Substitutions in a minibinder against a Poribacteria Trm112 family protein

The binder covers a patch of a Trm112 family protein from a Poribacteria bacterium, made up of the target's N-terminal stretch, a short helix with the loop that follows it, and a second loop farther along the chain. The patch is rich in leucine, isoleucine and proline, with exposed backbone groups and charged residues around them. The 85-residue binder meets it mainly with two helices. All structures here are models, and all effects on binding are computed estimates that no experiment has tested.

Target sequence: MPIKEDLLQILCCPITKIPVRMLEPAELEQVNHQIATTKVANVGGEIVERPLDEGLITENDQTIYRVTANIPNMIPDEGIPVVTDLLSLTNS

Starting binder sequence: SLNRAIEAAEYLANILMYKALSEILKITSSSKILRKLHKKVIKKREEMIKKVEKGELTEKDLKEIINDPEKIEKMTDEIIKEVLN

Structure prediction before any mutation:
């Protein structure tokens, strides 16, 4: 069951309090590509091993939080910092 | 109808997660506490689904809870109290 827009409006980044939005399909595909092909570290320093089902991203594009089975994982240590090229959508 | 009851249980768990998360984020950014919240909600979702599969909880039961703001608030507050304990 998809996340309802009304419910998203009450969420923010646990650290910065910046509002979040859902990753667009192209953004999700790019971050999952990077997870599969490079070493993507979360805030806590662990390497992300599994692709995201869906994601939330701060509106300033700084941090991604995974969503699994429609349940957001808003755990600060498990946030994925948006570093150079993580969301570089296609250069075809 | 079994699939509809499971979907209702998942939807209720989703509502509880978002509402509890919104309240806890006002209080703390602790990864330990937010990890407890995530685990608690997933456990509650699984418990509801098991009751649905056993016929102990129906789609009608779940929709009555979903449409009752006072029950939602009570369940949310219980989750928050357990997580912050």
């Amino acid at each position: 069951m998809p996340i309802k827009e009304d419910l998203l409006q009450i969420l923010c980044c646990p650290i910065t309090k910046i509002p979040v939005r859902m990753l667009e399909p192209a953004e999700l595909e790019q971050v999952n590509h990077q997870i599969a092909t490079t070493k993507v570290a979360n805030v806590g320093g662990e390497i992300v091993e599994r692709p995201l089902d869906e994601g939330l991203i701060t509106e300033n594009d700084q941090t991604i939080y995974r969503v699994t089975a429609n349940i957001p994982n808003m755990i600060p240590d498990e946030g994925i910092p948006v570093v150079t090229d993580l969301l570089s959508l296609t250069n075809s | 109808s079994l699939n509809r009851a499971i979907e209702a249980a998942e939807y209720l768990a989703n509502i509880l997660m978002y509402k509890a998360l919104s309240e806890i984020l006002k209080i703390t950014s602790s990864s330990k506490i937010l990890r407890k919240l995530h685990k608690k909600v997933i456990k509650k979702r699984e418990e509801m689904i098991k009751k649905v599969e056993k016929g102990e909880l129906t789609e009608k039961d779940l929709k009555e809870i979903i449409n009752d703001p006072e029950k939602i608030e009570k369940m949310t507050d219980e989750i928050i109290k357990e997580v912050l304990n």

At the start, binder helix 1 lays Y18 against target L7, L8, L11 and P72, and L21 against target L11, P72 and M74. Helix 2 follows the target's second loop, with binder H38 on target N73 and binder S31 hydrogen-bonded to target D77. Each round is compared with the working design, the best binder up to that point.

Round 1. The substitution Y11->Q leaves predicted binding about unchanged relative to the starting design. In helix 1, binder Y11 rests its ring on target M1, whereas the smaller, polar glutamine finds no lasting partner. Elsewhere, binder I42 settles against target I71. The contact with M1 appears to be worth little, perhaps because a chain end is a mobile surface to lean on. The substitution is not kept.

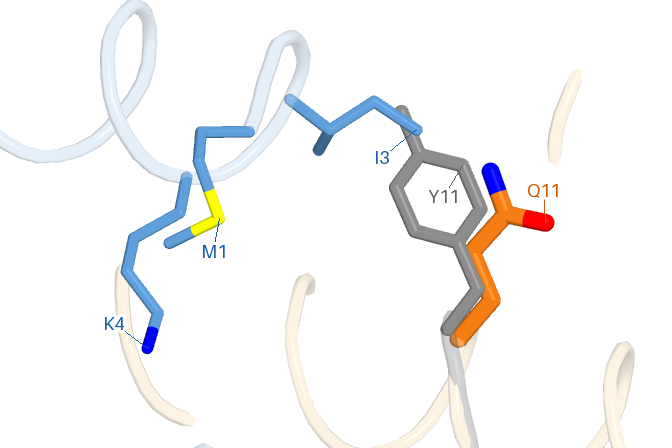
Y11->Q near target M1, I3 and K4, with the old side chain in gray, the new one in orange and target residues in blue. These views use one predicted model apiece and draw its polar contacts as dashes; the text goes by what most predictions agree on, which may be fewer bonds.

Round 2. Here Y11->F is predicted to keep binding steady. Phenylalanine retains the ring and drops only the hydroxyl, yet it too fails to stay in contact with target M1. This supports the reading that neither the hydroxyl nor the M1 contact matters much. The starting sequence remains the working design.

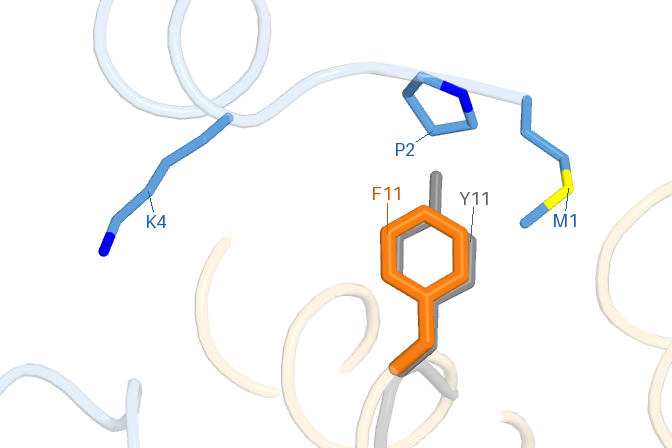
Y11->F near target M1, P2 and K4.

Round 3. Applied to the working design, Y11->F/L25->K strongly disfavors binding in the prediction. Binder L25, in helix 1, lies against target P14 while its backbone hydrogen-bonds to target K17. The variant cannot be placed reliably on the target, so its contacts are unknown. Since Y11->F alone is neutral, the lysine is the likely cause: it would bring a charge onto a nonpolar proline, near a target lysine that could repel it. Both substitutions are dropped.

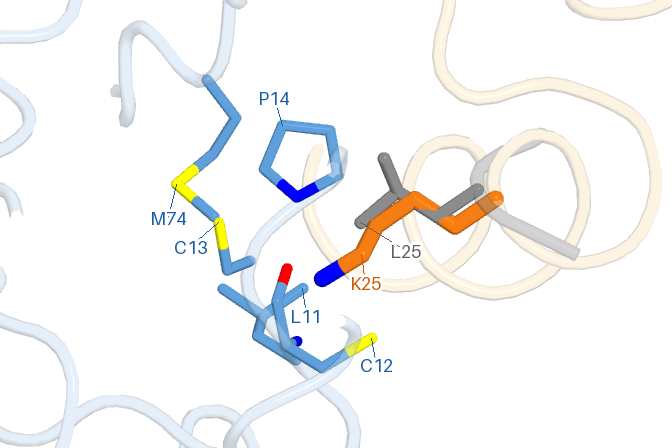
L25->K, laid onto the earlier design's pose, with target L11, C12, C13, P14 and M74.

Round 4. The Y11->E/N14->Q variant comes out beneficial for predicted binding. Binder E11 only grazes target M1, where the tyrosine rested. Nearby in helix 1, binder Q14 preserves the hydrogen bond that asparagine makes to the backbone of target N70, though it no longer lies closely against that residue. Binder I42 gains contact with target I71, and binder S22 loses its hydrogen bond to the backbone of target I10. These contacts do not clearly explain the gain. An acid might suit the neighborhood of target K4, but neither substitution is tested alone. The pair enters the working design.

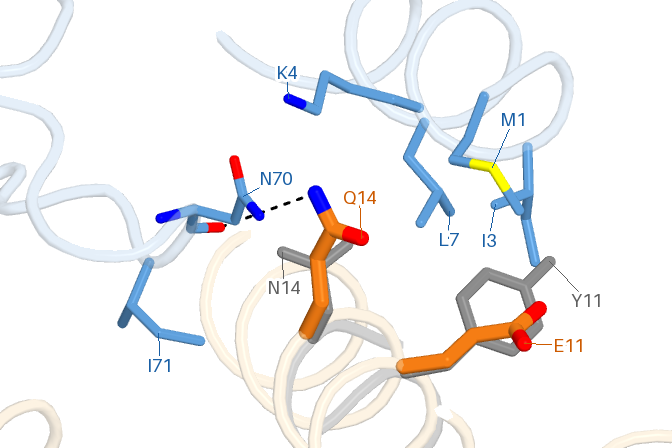
Y11->E/N14->Q with target M1, I3, K4, L7, N70 and I71.

Round 5. If the binder is given A13->L/Q14->W, it will likely bind the target worse. In helix 1, binder A13 brushes target I71, while leucine there holds no contact. Binder W14 keeps the hydrogen bond to the target N70 backbone and spreads across target M1, P2, I3 and N70. In helix 2, binder H38 gains target I75, and V41 replaces I42 against target I71. The extra contact brings no reward, possibly because much of it involves the chain end, though the leucine could equally be responsible. Neither substitution is kept.

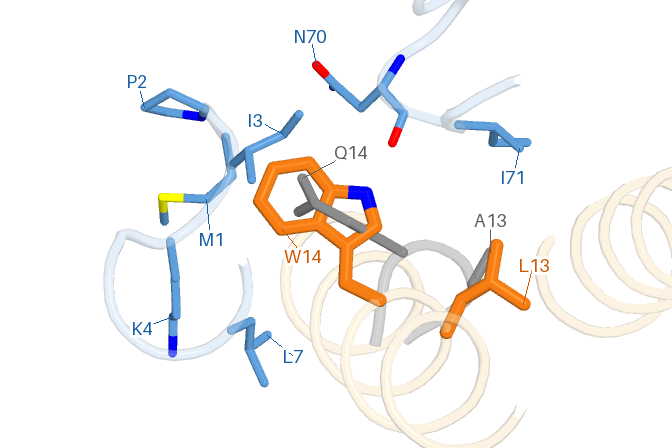
A13->L/Q14->W with target M1, P2, I3, K4, L7, N70 and I71.

Round 6. With E11->N/K19->R, the computed binding is essentially unchanged. Binder N11 skims target M1 and P2, much as the glutamate skims M1. At binder position 19, also in helix 1, a faint touch of lysine on target L7 becomes a faint touch of arginine on target I10. Both side chains stay peripheral, and the result suggests that a negative charge at position 11 is not essential. The working design stands.

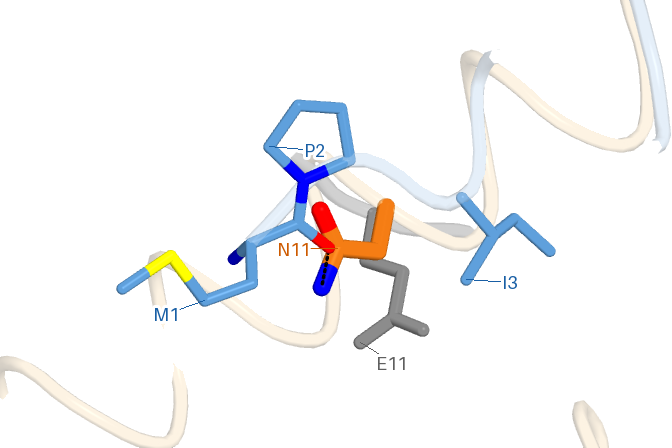
E11->N near target M1, P2 and I3.

Round 7. Here L21->A keeps modeled binding about level. Binder L21 sits among target L11, P72 and M74, whereas alanine only just reaches L11 and M74. Removing so much nonpolar contact would ordinarily be expected to cost something. Binder S22 regains its hydrogen bond to the target I10 backbone, which may compensate, but the contacts do not settle the matter. Leucine stays.

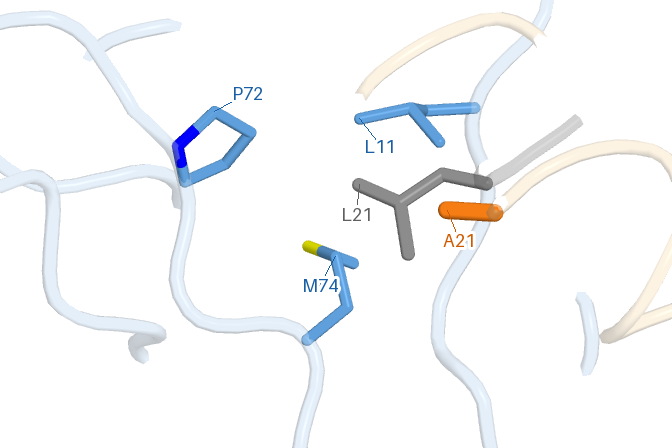
L21->A with target L11, P72 and M74.

Round 8. Applied to the working design, S22->L is predicted to disfavor binding. Both serine and leucine at this helix 1 position lie against target I10, and binder V41 picks up target I71 in the variant. The larger side chain finds no new partner and may crowd the site. It also lacks the hydroxyl that can reach the I10 backbone, although that bond is absent from the current working model too. Serine is retained.

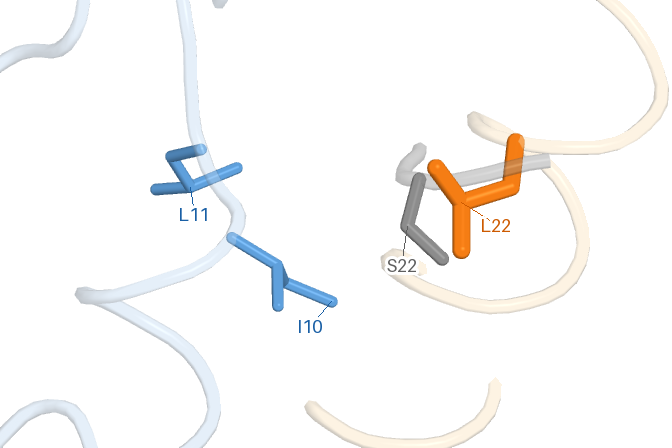
S22->L beside target I10 and L11.

Round 9. For the Q14->N/R35->F variant, the computed verdict is severely detrimental. In the working design, binder Q14 hydrogen-bonds to the target N70 backbone, and binder R35 in helix 2 lies along target I75 and forms a salt bridge with target E78. The variant yields no trustworthy bound arrangement. Asparagine makes the N70 bond in the starting design, whereas phenylalanine cannot form a salt bridge, so suspicion leans toward position 35. This round cannot separate the two, and both are dropped.

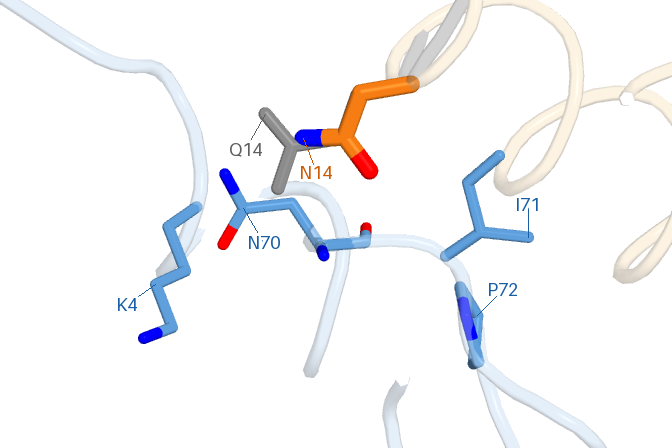
Q14->N with target K4, N70, I71 and P72.

Round 10. Given S22->I/L25->Y, the binder is expected to bind the target worse. Binder I22 stays against target I10. Binder Y25 covers target C12 and P14 and hydrogen-bonds to the C12 backbone, but the backbone bond from position 25 to target K17 is gone. Elsewhere, binder E11 meets target K4, Q14 bonds to the target P2 backbone, and V41 meets target I71. The lost K17 bond or the branched bulk at position 22 could outweigh these additions. The pair is not kept.

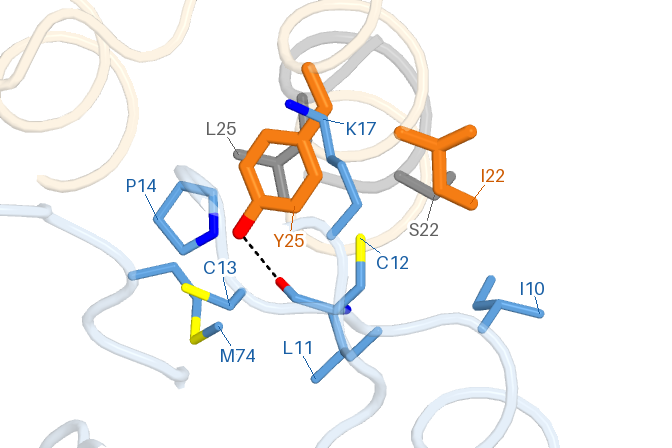
S22->I/L25->Y with target I10, L11, C12, C13, P14, K17 and M74.

Round 11. The substitution A13->V leaves predicted binding about where it was. Binder V13 makes firm contact with target I71, which alanine only brushes. Binder V41 also reaches I71, and the bond from binder S22 to the target I10 backbone returns. The contacts look favorable and do not explain the flat result, although valine's weaker preference for helices might offset them. Alanine stays.

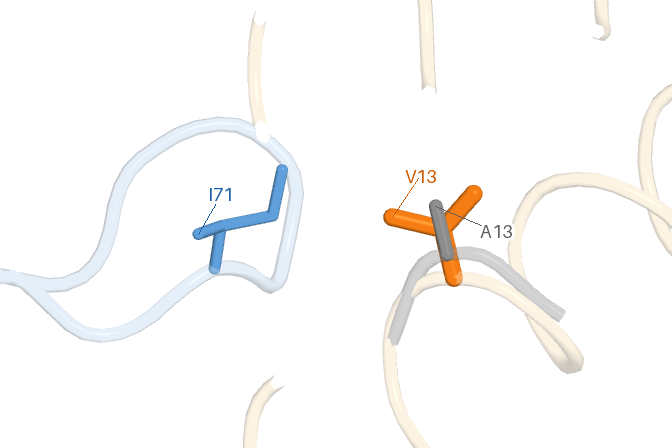
A13->V beside target I71.

Round 12. Here L21->M/S22->A lowers predicted binding. Binder M21 touches target L11, P72 and M74 just as leucine does, and binder A22 remains against target I10, so the contacts show no obvious loss. Alanine cannot crowd the site, which makes the missing hydroxyl a possible common thread among the replacements of S22. The more flexible methionine may also contribute. The working design is unchanged.

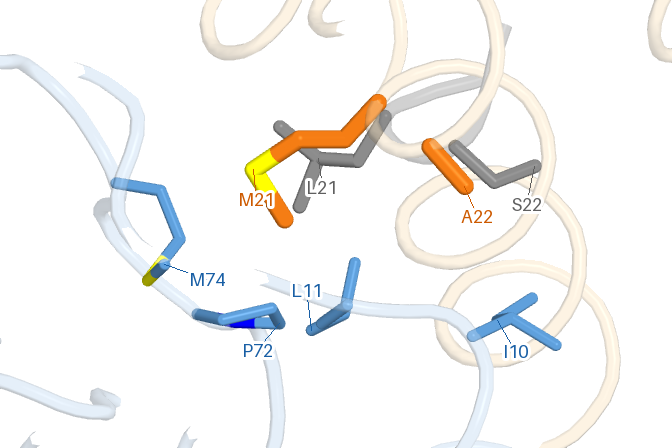
L21->M/S22->A with target I10, L11, P72 and M74.

Round 13. Applied to the working design, L34->N/R35->L disfavors binding in the model. In helix 2, binder N34 keeps leucine's contacts with target I75 and P76 and adds a hydrogen bond to the target M74 backbone. Binder L35 still lies on target I75 but loses the salt bridge to target E78. The new bond may not repay both the lost charge pair and a polar amide set against nonpolar residues. Neither substitution is carried forward.

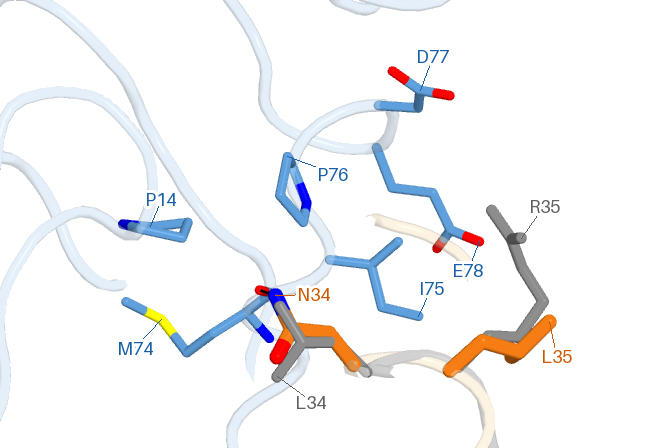
L34->N/R35->L with target P14, M74, I75, P76, D77 and E78.

Round 14. The R35->D variant is computed to be detrimental. Binder D35 still touches target I75, but it places a negative charge close to target E78, where arginine forms a salt bridge. This single substitution isolates position 35, and trading attraction for repulsion is the likely explanation. Losing the salt bridge would also fit the results for phenylalanine and leucine. Arginine stays.

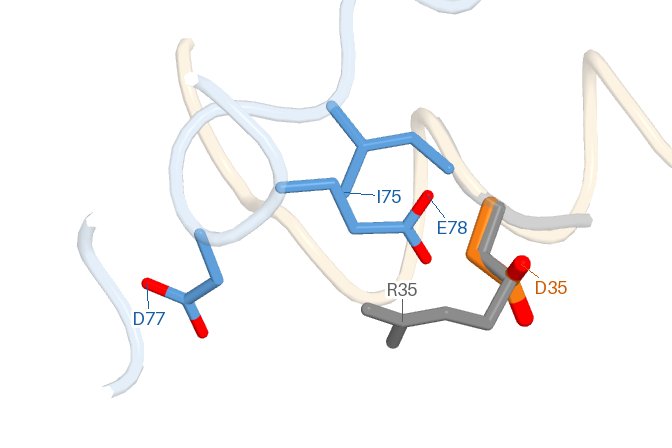
R35->D with target I75, D77 and E78.

Round 15. If the binder is given L25->M, it will likely bind the target better. Binder M25 keeps the contact with target P14 and the backbone hydrogen bond to target K17, and extends to target C12. A slender, uncharged side chain seems able to follow this loop without disturbing the backbone bond, whereas lysine brings a charge and the tyrosine variant loses that bond. M25 joins the working design.

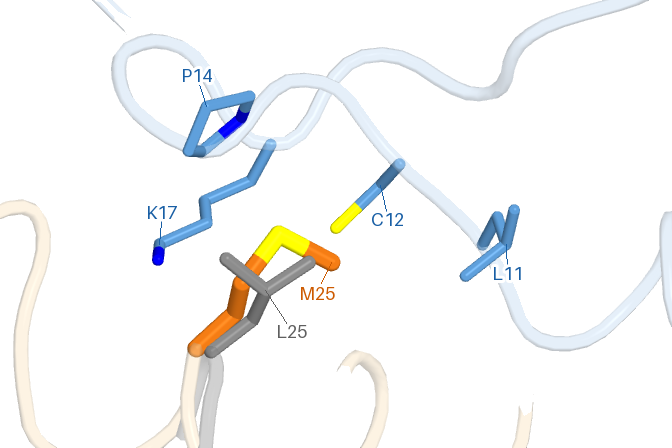
L25->M with target L11, C12, P14 and K17.

Round 16. With E11->K/K19->S, predicted binding is weakened relative to the working design. Binder E11 now only grazes target I3, while lysine in its place lies on target M1 and brings a positive charge close to target K4. Binder S19 loses the light touch that K19 has on target I10. Repulsion from K4 is a plausible cause, since uncharged residues at position 11 appear tolerated, but the serine may share responsibility. Both are dropped.

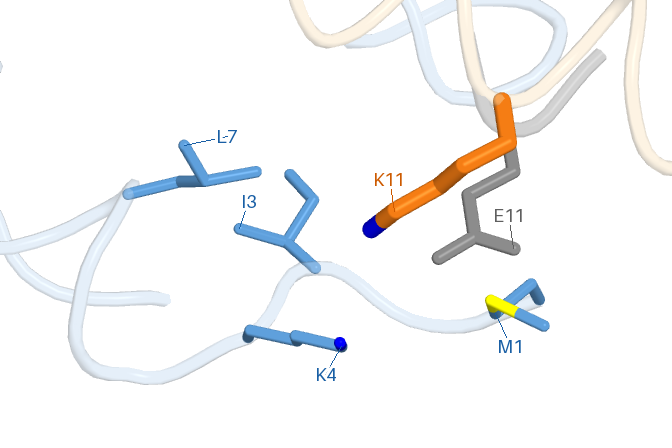
E11->K with target M1, I3, K4 and L7.

Round 17. Here M17->A/K19->F raises predicted binding. In helix 1, binder A17 keeps methionine's contact with target I71 but gives up target P72. Binder F19 lies firmly on target I10, which lysine only brushes, and binder V41 gains target I71. The ring may cover the nonpolar I10 better, and the smaller residue 17 may let helix 2 approach I71, but neither effect is isolated. Both substitutions enter the working design.

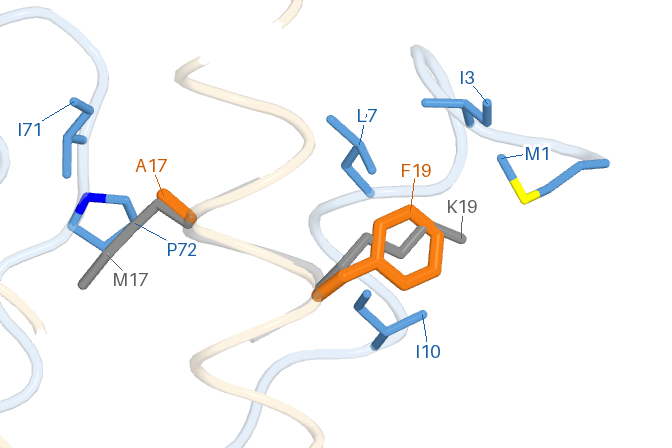
M17->A/K19->F with target M1, I3, L7, I10, I71 and P72.

This last working design is the best overall, carrying Y11->E/N14->Q/M17->A/K19->F/L25->M. It is predicted to bind far better than the start, and its interface is modeled with confidence. In that model, binder E11 forms a salt bridge with target K4, and binder S22 again hydrogen-bonds to the target I10 backbone.

Final binder sequence: SLNRAIEAAEELAQILAYFALSEIMKITSSSKILRKLHKKVIKKREEMIKKVEKGELTEKDLKEIINDPEKIEKMTDEIIKEVLN

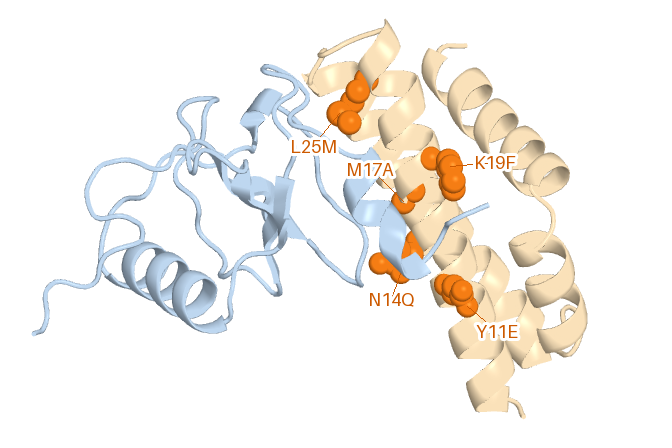
The whole final complex, with the target in pale blue, the binder in pale orange and the side chains that differ from the start as orange spheres.

For this target, the predictions favor a nonpolar face on binder helix 1, held in place by hydrogen bonds to the target's backbone. Binder Y18 and L21 cover the area around target L11 and P72, although Y18 is never varied and position 21 tolerates alanine. The clearest single preferences are methionine at 25 against target C12 and P14, serine at 22 beside target I10, and arginine at 35 opposite target E78. Glutamate at 11 with glutamine at 14, and alanine at 17 with phenylalanine at 19, are favored as pairs. On helix 2, binder S31 supplies hydrogen bonds to target D77, while L34, H38, V41 and I42 line the target from I71 to P76, with their individual contributions untested. The predictions argue against lysine at 25, a large hydrophobic residue at 22 and an acid at 35, and more tentatively against a positive charge near target K4 or added bulk at 13 and 14 together.